An exposed phenylalanine, carried on a helix and flanked by histidine-bearing loops, marks the binding site on the target, a redoxin domain-containing protein from Halobacteria. The binder is a helical minibinder of 71 residues. Nothing here is measured in a laboratory: every structure and every outcome is a computed prediction.

Target sequence: MTLEGATAPDFTLESTAGEPVTLSETLDDGPTVVLINRGHWCSFCAEQLQTFSEVAYDLWFHDDVDVLPVVTDSLGPTTEMRDRYDLDVQLLADPDGEVAAQYSGTEETSHGLTGVGATYVIDTDGVVRYEQVADHPADRTYGNYVRYFVRNDFADPFGDT

Starting binder sequence: SDAAVKARLAALVEKYKDGGDSQFLRELAALVDELNKDPSLEDIYEQIVQIVSDANNVDELKASLSVLAQQ

Predicted starting complex, target first:
């Protein structure tokens, strides 16, 4: 299933900042990146989030872009993940995988129900302009690519290269 | 071959046994992407993907890949 070109499903989730976050409200202020993460234990999820932490200020300041990492975990483990990796982005807890199910889907793993890793770039009209669903747990879109994608008017900056 | 992949895994784990977790994960991701493109390596690819999926942290990931490499 693909969301690219479709309206992104709205959601409200608890965040590590202590206030709930609603996708449609962030879209009022600018484009939004939604990252579907497998869980607090996922090393490749953390690696991706570190790349977004490196560019989060630039995205926010220069491009009005918010980054919303959604983690298939309760708020406690999600907060521990943020602290462990010293991430500069707030994380959103999706403990039942309901948001992940609406986006990339969920799968049963040895860790329980987990969201399928994915990256979404959503414009201010709520349209998904970029969707990358992981083919395997290490398959991730990194923060610098998203920065150039947004700046290239929501188009692949490296097209046919 | 499976044996060549296991040799690469052993080398990768040894290279980063004392840290370098970010570089380790990026090099591992590149290896997994390479295996994903070669149908003759589907069996070892699926074993590695299962280990990656099951690991609770980088240290456990390195340990499990080392065990696979020695089989």
């Amino acid at each position: 299933m693909t969301l690219e070109g479709a309206t992104a499903p709205d959601f409200t989730l608890e965040s590590t900042a202590g206030e709930p976050v609603t996708l449609s409200e962030t879209l009022d202020d600018g484009p939004t990146v939604v990252l579907i993460n497998r869980g607090h234990w996922c090393s490749f999820c953390a690696e991706q989030l570190q790349t977004f932490s490196e560019v989060a200020y630039d995205l926010w300041f220069h491009d009005d872009v918010d980054v919303l990492p959604v983690v298939t975990d309760s708020l406690g483990p999600t907060t521990e993940m943020r602290d462990r990796y010293d991430l500069d982005v707030q994380l959103l807890a999706d403990p039942d995988g309901e948001v992940a199910a609406q986006y990339s889907g969920t799968e049963e793993t040895s860790h329980g129900l987990t969201g399928v890793g994915a990256t979404y770039v959503i414009d201010t009209d709520g349209v998904v302009r970029y969707e990358q669903v992981a083919d395997h747990p290490a398959d991730r879109t990194y923060g610098n690519y998203v920065r150039y994608f947004v700046r290239n008017d929501f188009a692949d900056p490296f097209g046919d290269t | 071959s499976d044996a060549a992949v296991k040799a690469r895994l052993a080398a990768l784990v040894e290279k980063y046994k004392d840290g370098g977790d970010s570089q380790f994960l990026r090099e591992l991701a590149a290896l997994v992407d390479e295996l994903n493109k070669d149908p003759s390596l589907e069996d070892i690819y699926e074993q590695i993907v299962q280990i990656v999926s099951d690991a609770n942290n980088v240290d456990e990931l390195k340990a499990s890949l080392s065990v696979l490499a020695q089989q």

The phenylalanine is target F44, and binder residues L25, L28 and V52 gather around it. The binder's second helix also reaches target S43, E47 and H136, while its third helix meets target R38, S110, H111 and P137. Each round applies replacements to the current lead, which is initially the starting design.

## Round 1: S22K/N56Y

It would seem that S22K/N56Y leaves predicted affinity for the target far lower. Binder S22, on the second helix, hydrogen-bonds to target E47, and binder N56, in a loop, only grazes target W41 and H111. Both new side chains are larger and may fit poorly, but the variant has no reliable pose in which to separate their effects. Neither is kept.

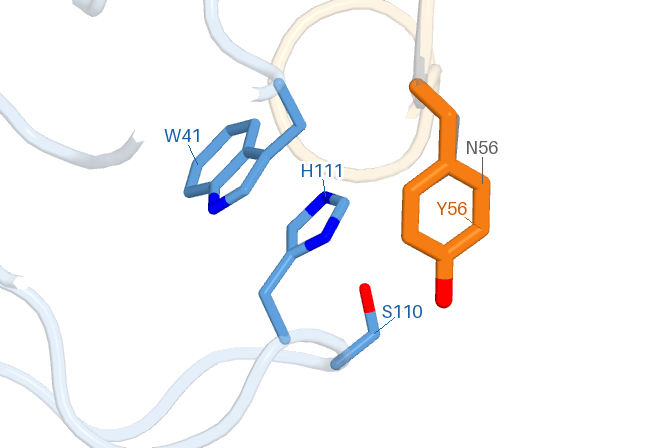
N56Y is laid onto the earlier pose near target W41, S110 and H111, with the old side chain gray, the new one orange and target residues blue. In every panel, a dashed line is a polar contact in that particular model; a bond that most other predictions lack is treated as absent in the text.

## Round 2: A29F/S53W

If A29F/S53W is applied to the binder, binding is expected to fall sharply. Binder A29 lies just within reach of target F44, H136 and A138. Binder S53 hydrogen-bonds to target R38 and has a backbone hydrogen bond with H111. Large rings could crowd both sites, and tryptophan removes the serine hydroxyl. The complex becomes uncertain, and the lead stands.

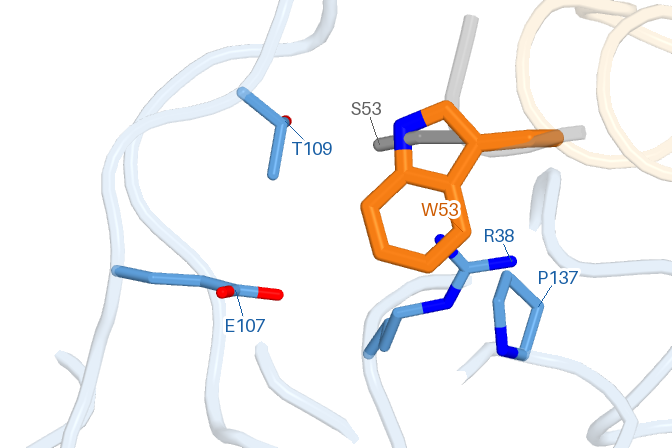
S53W is shown with target R38, E107, T109 and P137.

## Round 3: N36Q/Y45E

The N36Q/Y45E variant is predicted to engage the target much less strongly than the current lead does. Binder N36 and Y45, on the second and third helices, both brush target D135 and H136. Glutamate trades an aromatic ring for a negative charge near D135, a plausible source of repulsion. No dependable pose confirms this, and the pair is dropped.

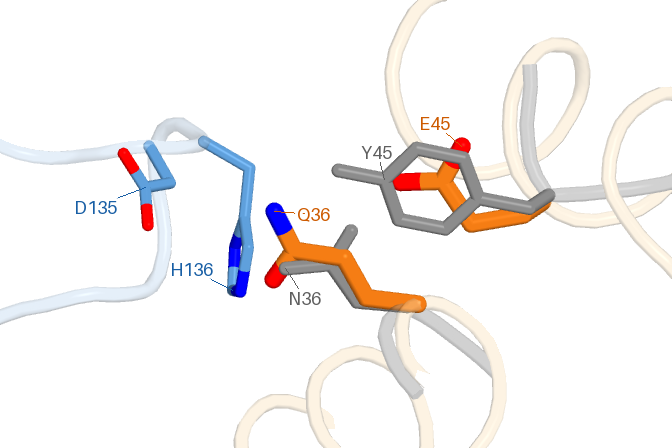
N36Q and Y45E are shown with target D135 and H136.

## Round 4: Y45F/L61P

With Y45F/L61P, the design likely ranks below the current lead in predicted binding. Y45F removes a hydroxyl near target D135 and H136, while binder L61 has only marginal contact with target F44. Proline lacks the backbone amide hydrogen that a helix needs, so distortion of the fourth helix is a reasonable suspicion. The variant cannot be placed with confidence and is not retained.

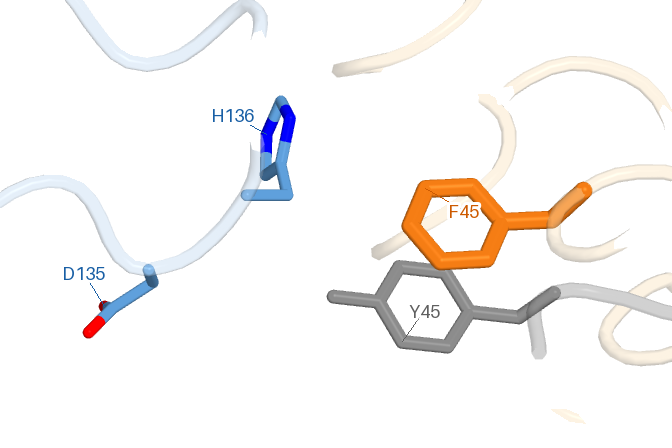
Y45F appears beside target D135 and H136.

## Round 5: D54L/V58Y

The D54L/V58Y variant is expected to bind far less avidly than the current lead. Binder D54 hydrogen-bonds to target S110 and shares a backbone hydrogen bond with H111; binder V58 shares one with target S43. Leucine has no polar group to offer S110, and tyrosine may be too bulky beside S43. The new contacts are unresolved, and the lead is unchanged.

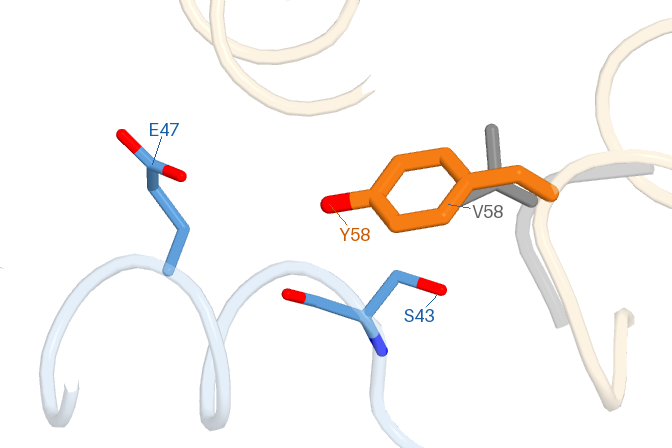
V58Y is superimposed on the earlier pose, with target S43 and E47.

## Round 6: R26Y

R26Y appears to lower modelled affinity. Binder R26, on the second helix, lies against target E47 and forms a salt bridge with it. Tyrosine cannot supply the positive charge, and no convincing complex emerges. Because this replacement is made alone, it suggests that the charge pair helps hold the binder in place. R26 stays.

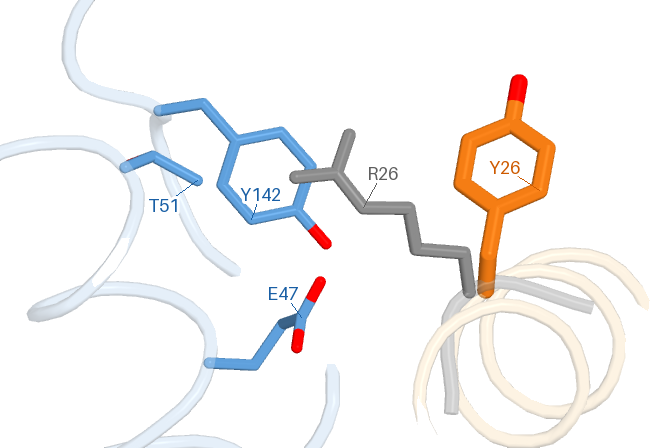
R26Y is shown with target E47, T51 and Y142.

## Round 7: S22Q/S53W

If S22Q/S53W is applied, predicted binding drops steeply. Two binder serines give way to larger residues, putting their hydrogen bonds to target E47 and R38 at risk, and the binding mode becomes unclear. S53W also features in the large loss of round 2, which casts suspicion on tryptophan without isolating it. Both serines remain.

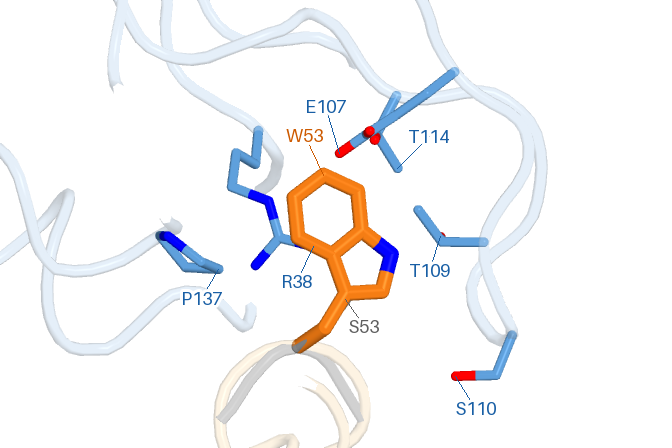
S53W is laid onto the earlier pose among target R38, E107, T109, S110, T114 and P137.

## Round 8: S22K/A55V

The S22K/A55V variant is computed to engage the target less strongly than the current lead. Lysine might seem a natural partner for target E47, but its long side chain may overshoot an acid that serine already reaches. Valine adds branching at binder A55, a loop position skimming target W41 and H111. Without a trustworthy pose, either could be responsible, and both are discarded.

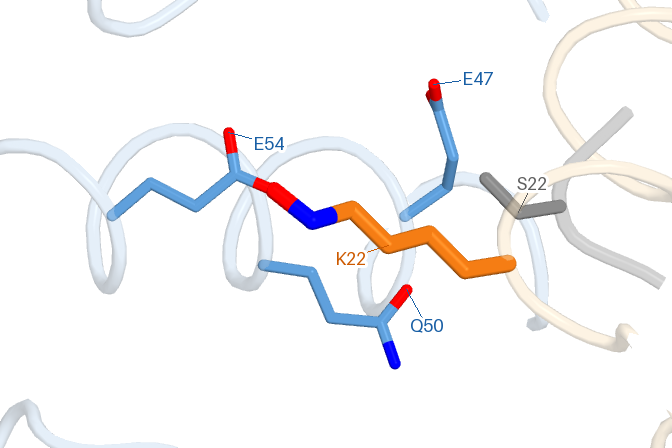
S22K is shown with target E47, Q50 and E54.

## Round 9: A29G/D33L

With A29G/D33L, the design is predicted to rank far below the current lead as a binder. Binder D33 hydrogen-bonds to target H136 but sits near the like charge of target D139. Leucine removes the hydrogen-bonding group along with the charge, and glycine at position 29 may loosen the same helix. No well-defined complex results, so the lead holds.

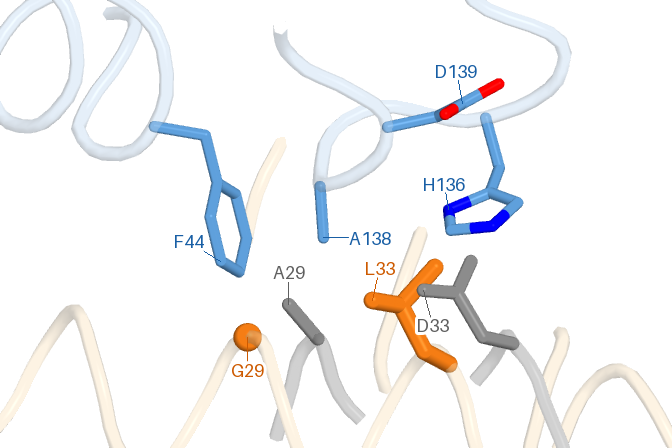
D33L and A29G are shown with target F44, H136, A138 and D139.

## Round 10: A29P/D54V

The A29P/D54V variant is expected to bind much less avidly than the current lead. Proline may kink the second helix where it passes target F44, and valine cannot reproduce aspartate's polar interaction with target S110. These remain inferences, since the variant's placement is unreliable. Neither replacement goes forward.

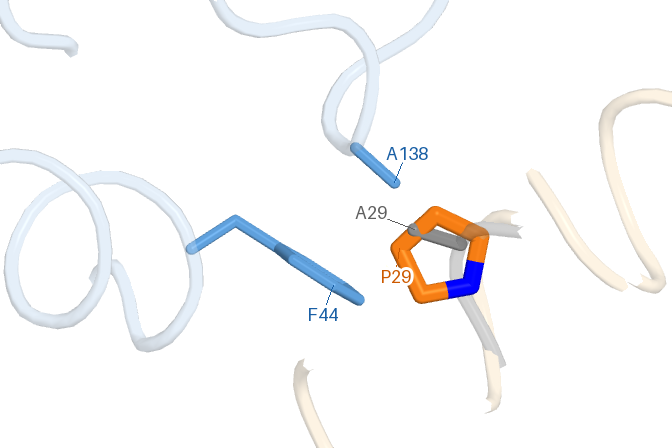
A29P is overlaid on the earlier pose near target F44 and A138.

## Round 11: N36Y/Y45F

It would seem that N36Y/Y45F leaves predicted affinity higher. Where the original residues only skim the target, binder Y36 now rests against target D135 and H136, and binder F45 against H136. Aromatic rings offer broad surfaces to a histidine, so closer packing around this loop probably explains the gain. Y45F also occurs in the weaker variant of round 4, and neither replacement can be credited alone. This variant becomes the current lead.

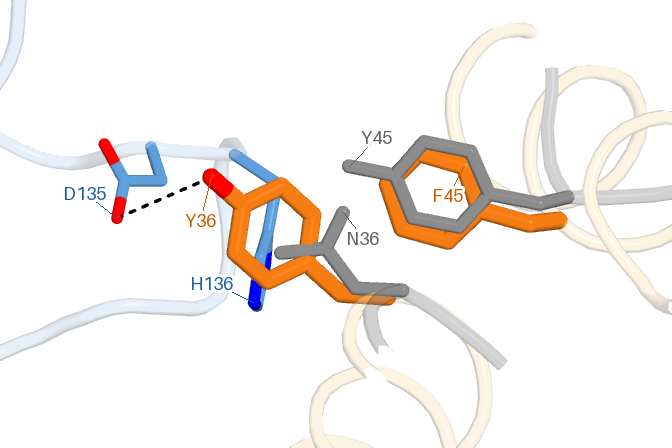
N36Y and Y45F are shown with target D135 and H136.

## Round 12: A29K

If A29K is applied to the binder, binding is predicted to go down. In the current lead, binder A29 sits against target F44. Lysine keeps that contact, reaches target A138 and Y142, and hydrogen-bonds to the A138 backbone, but binder R26 loses its packing against target E47. That loss, or the cost of confining a flexible, charged side chain, may outweigh the additions. Alanine is retained.

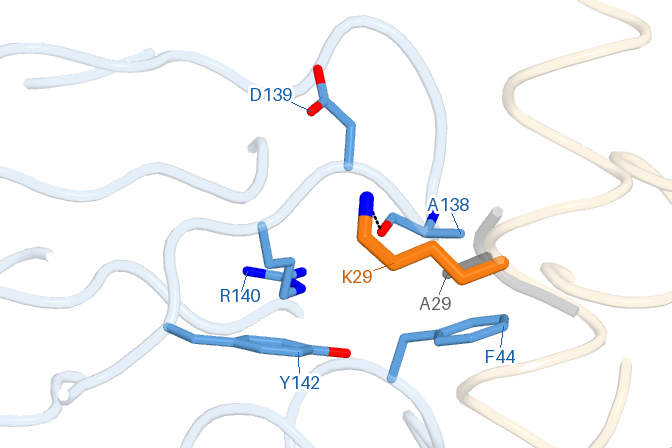
A29K is shown with target F44, A138, D139, R140 and Y142.

## Round 13: F45I

The F45I variant is modelled as engaging the target far less strongly than the current lead. Binder F45 lies against target H136, whereas the isoleucine variant has no credible docked arrangement. Both residues are hydrophobic, so the reach and flat shape of the ring seem to matter. F45 stays.

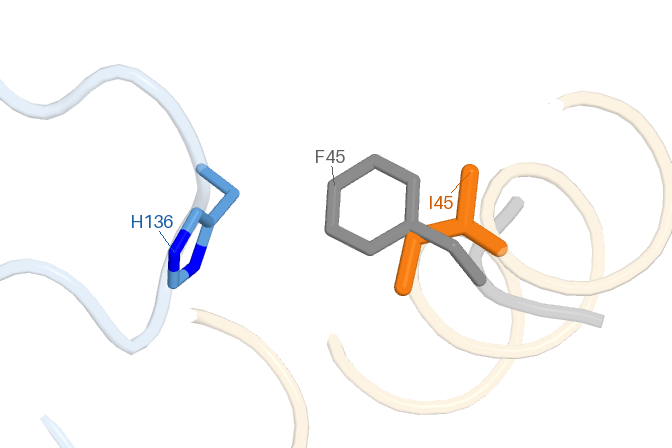
F45I appears beside target H136.

## Round 14: A55L

With A55L, the design likely falls far below the current lead in computed binding. Binder A55 makes only glancing contact with target W41 and H111, and the variant's pose is uncertain, so the contacts do not explain a loss this large. The loop may need a small residue, which would also fit the result with valine in round 8. The lead is unchanged.

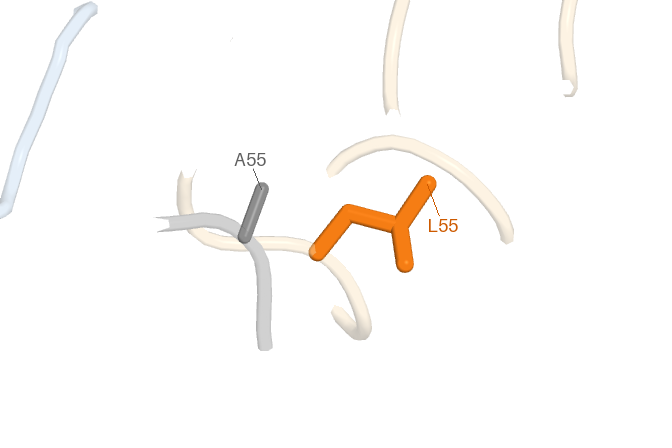
A55L is shown with no target residue close enough to be drawn.

## Round 15: S53T

The S53T variant is predicted to bind more avidly than the current lead. Threonine preserves the hydrogen bond to target R38 and the backbone hydrogen bond with H111, and adds packing against target T109. Its extra methyl group seems to fill a small space while the hydroxyl remains available, a combination tryptophan cannot offer. S53T is carried forward.

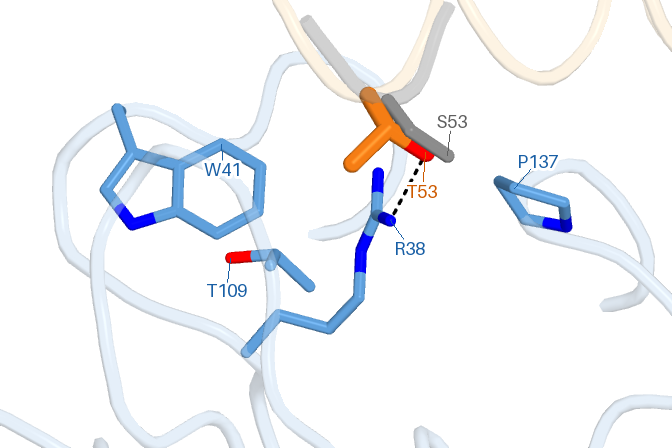
S53T is shown with target R38, W41, T109 and P137.

## Round 16: V32L/D33N

V32L/D33N appears to raise modelled affinity. Binder V32 contacts target H136, whereas the longer L32 joins the hydrophobic group around target F44. Binder N33 keeps the hydrogen bond to H136 without a negative charge. That may suit an acidic loop, although the close approach to target D139 seen at the start is already absent before this round. The two contributions are not separated, and both replacements enter the lead.

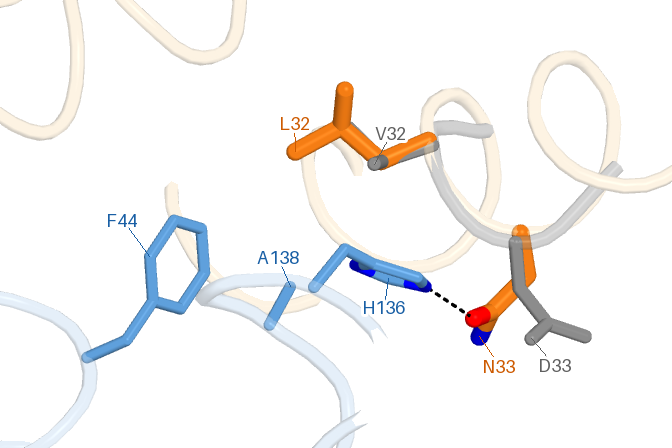
V32L and D33N are shown with target F44, H136 and A138.

## Round 17: L25W/T53V

If L25W/T53V is applied, binding is expected to fall sharply. Binder L25 fits against target S43 and F44, where tryptophan may be too large. Binder T53 now touches target W41 as well as T109; valine has nearly the same shape but no hydroxyl to offer target R38. The complex is too uncertain to assign the loss to either change, and neither is kept.

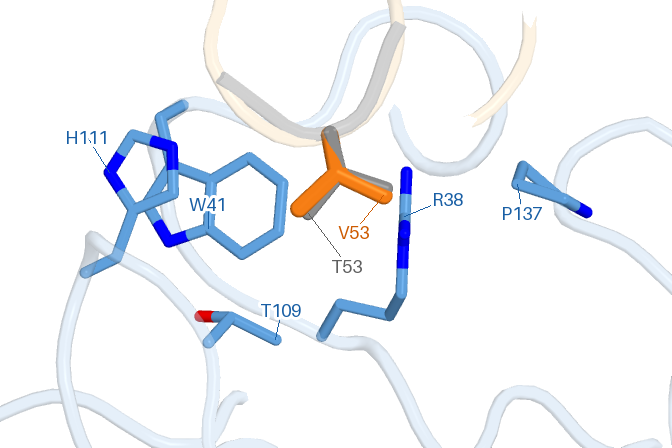
T53V is laid onto the earlier pose among target R38, W41, T109, H111 and P137.

## The resulting design

The best design is the round 16 variant, which carries V32L/D33N/N36Y/Y45F/S53T. It ranks far above the start in predicted binding, and its interface is modelled with confidence.

Final binder sequence: SDAAVKARLAALVEKYKDGGDSQFLRELAALLNELYKDPSLEDIFEQIVQIVTDANNVDELKASLSVLAQQ

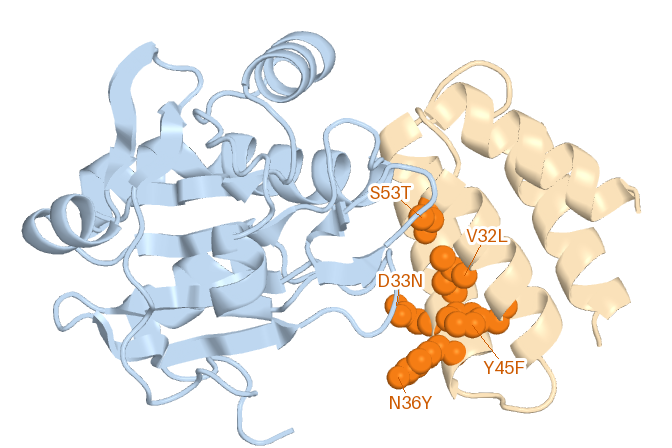
The final complex is shown with the target pale blue, the binder pale orange and the side chains that differ from the start as orange spheres.

The predictions favor a binder that surrounds target F44 with medium-sized aliphatic side chains, here L25, L28, L32 and V52, while V49 and V52 cover target P137. At the loop bearing target D135 and H136, they favor aromatic rings at binder positions 36 and 45, together with a hydrogen-bonding residue such as N33.

Polar contacts border this hydrophobic patch. Target E47 is best served by a small hydrogen-bonding residue at binder position 22 and a positive charge at 26. Target R38 and the loop from T109 to H111 are matched by threonine at binder position 53 and aspartate at 54.

The clearest things to avoid, each tested alone, are replacing the charge at binder position 26 with a ring, exchanging the ring at 45 for a branched chain, and putting long side chains in place of the alanines at 29 and 55. Paired replacements argue less directly against proline or glycine within the helices, tryptophan at 25 or 53, an acid near target D135, and purely hydrophobic residues at binder positions 33, 53 and 54. Overall, the predictions favor added packing that leaves the existing polar partnerships intact.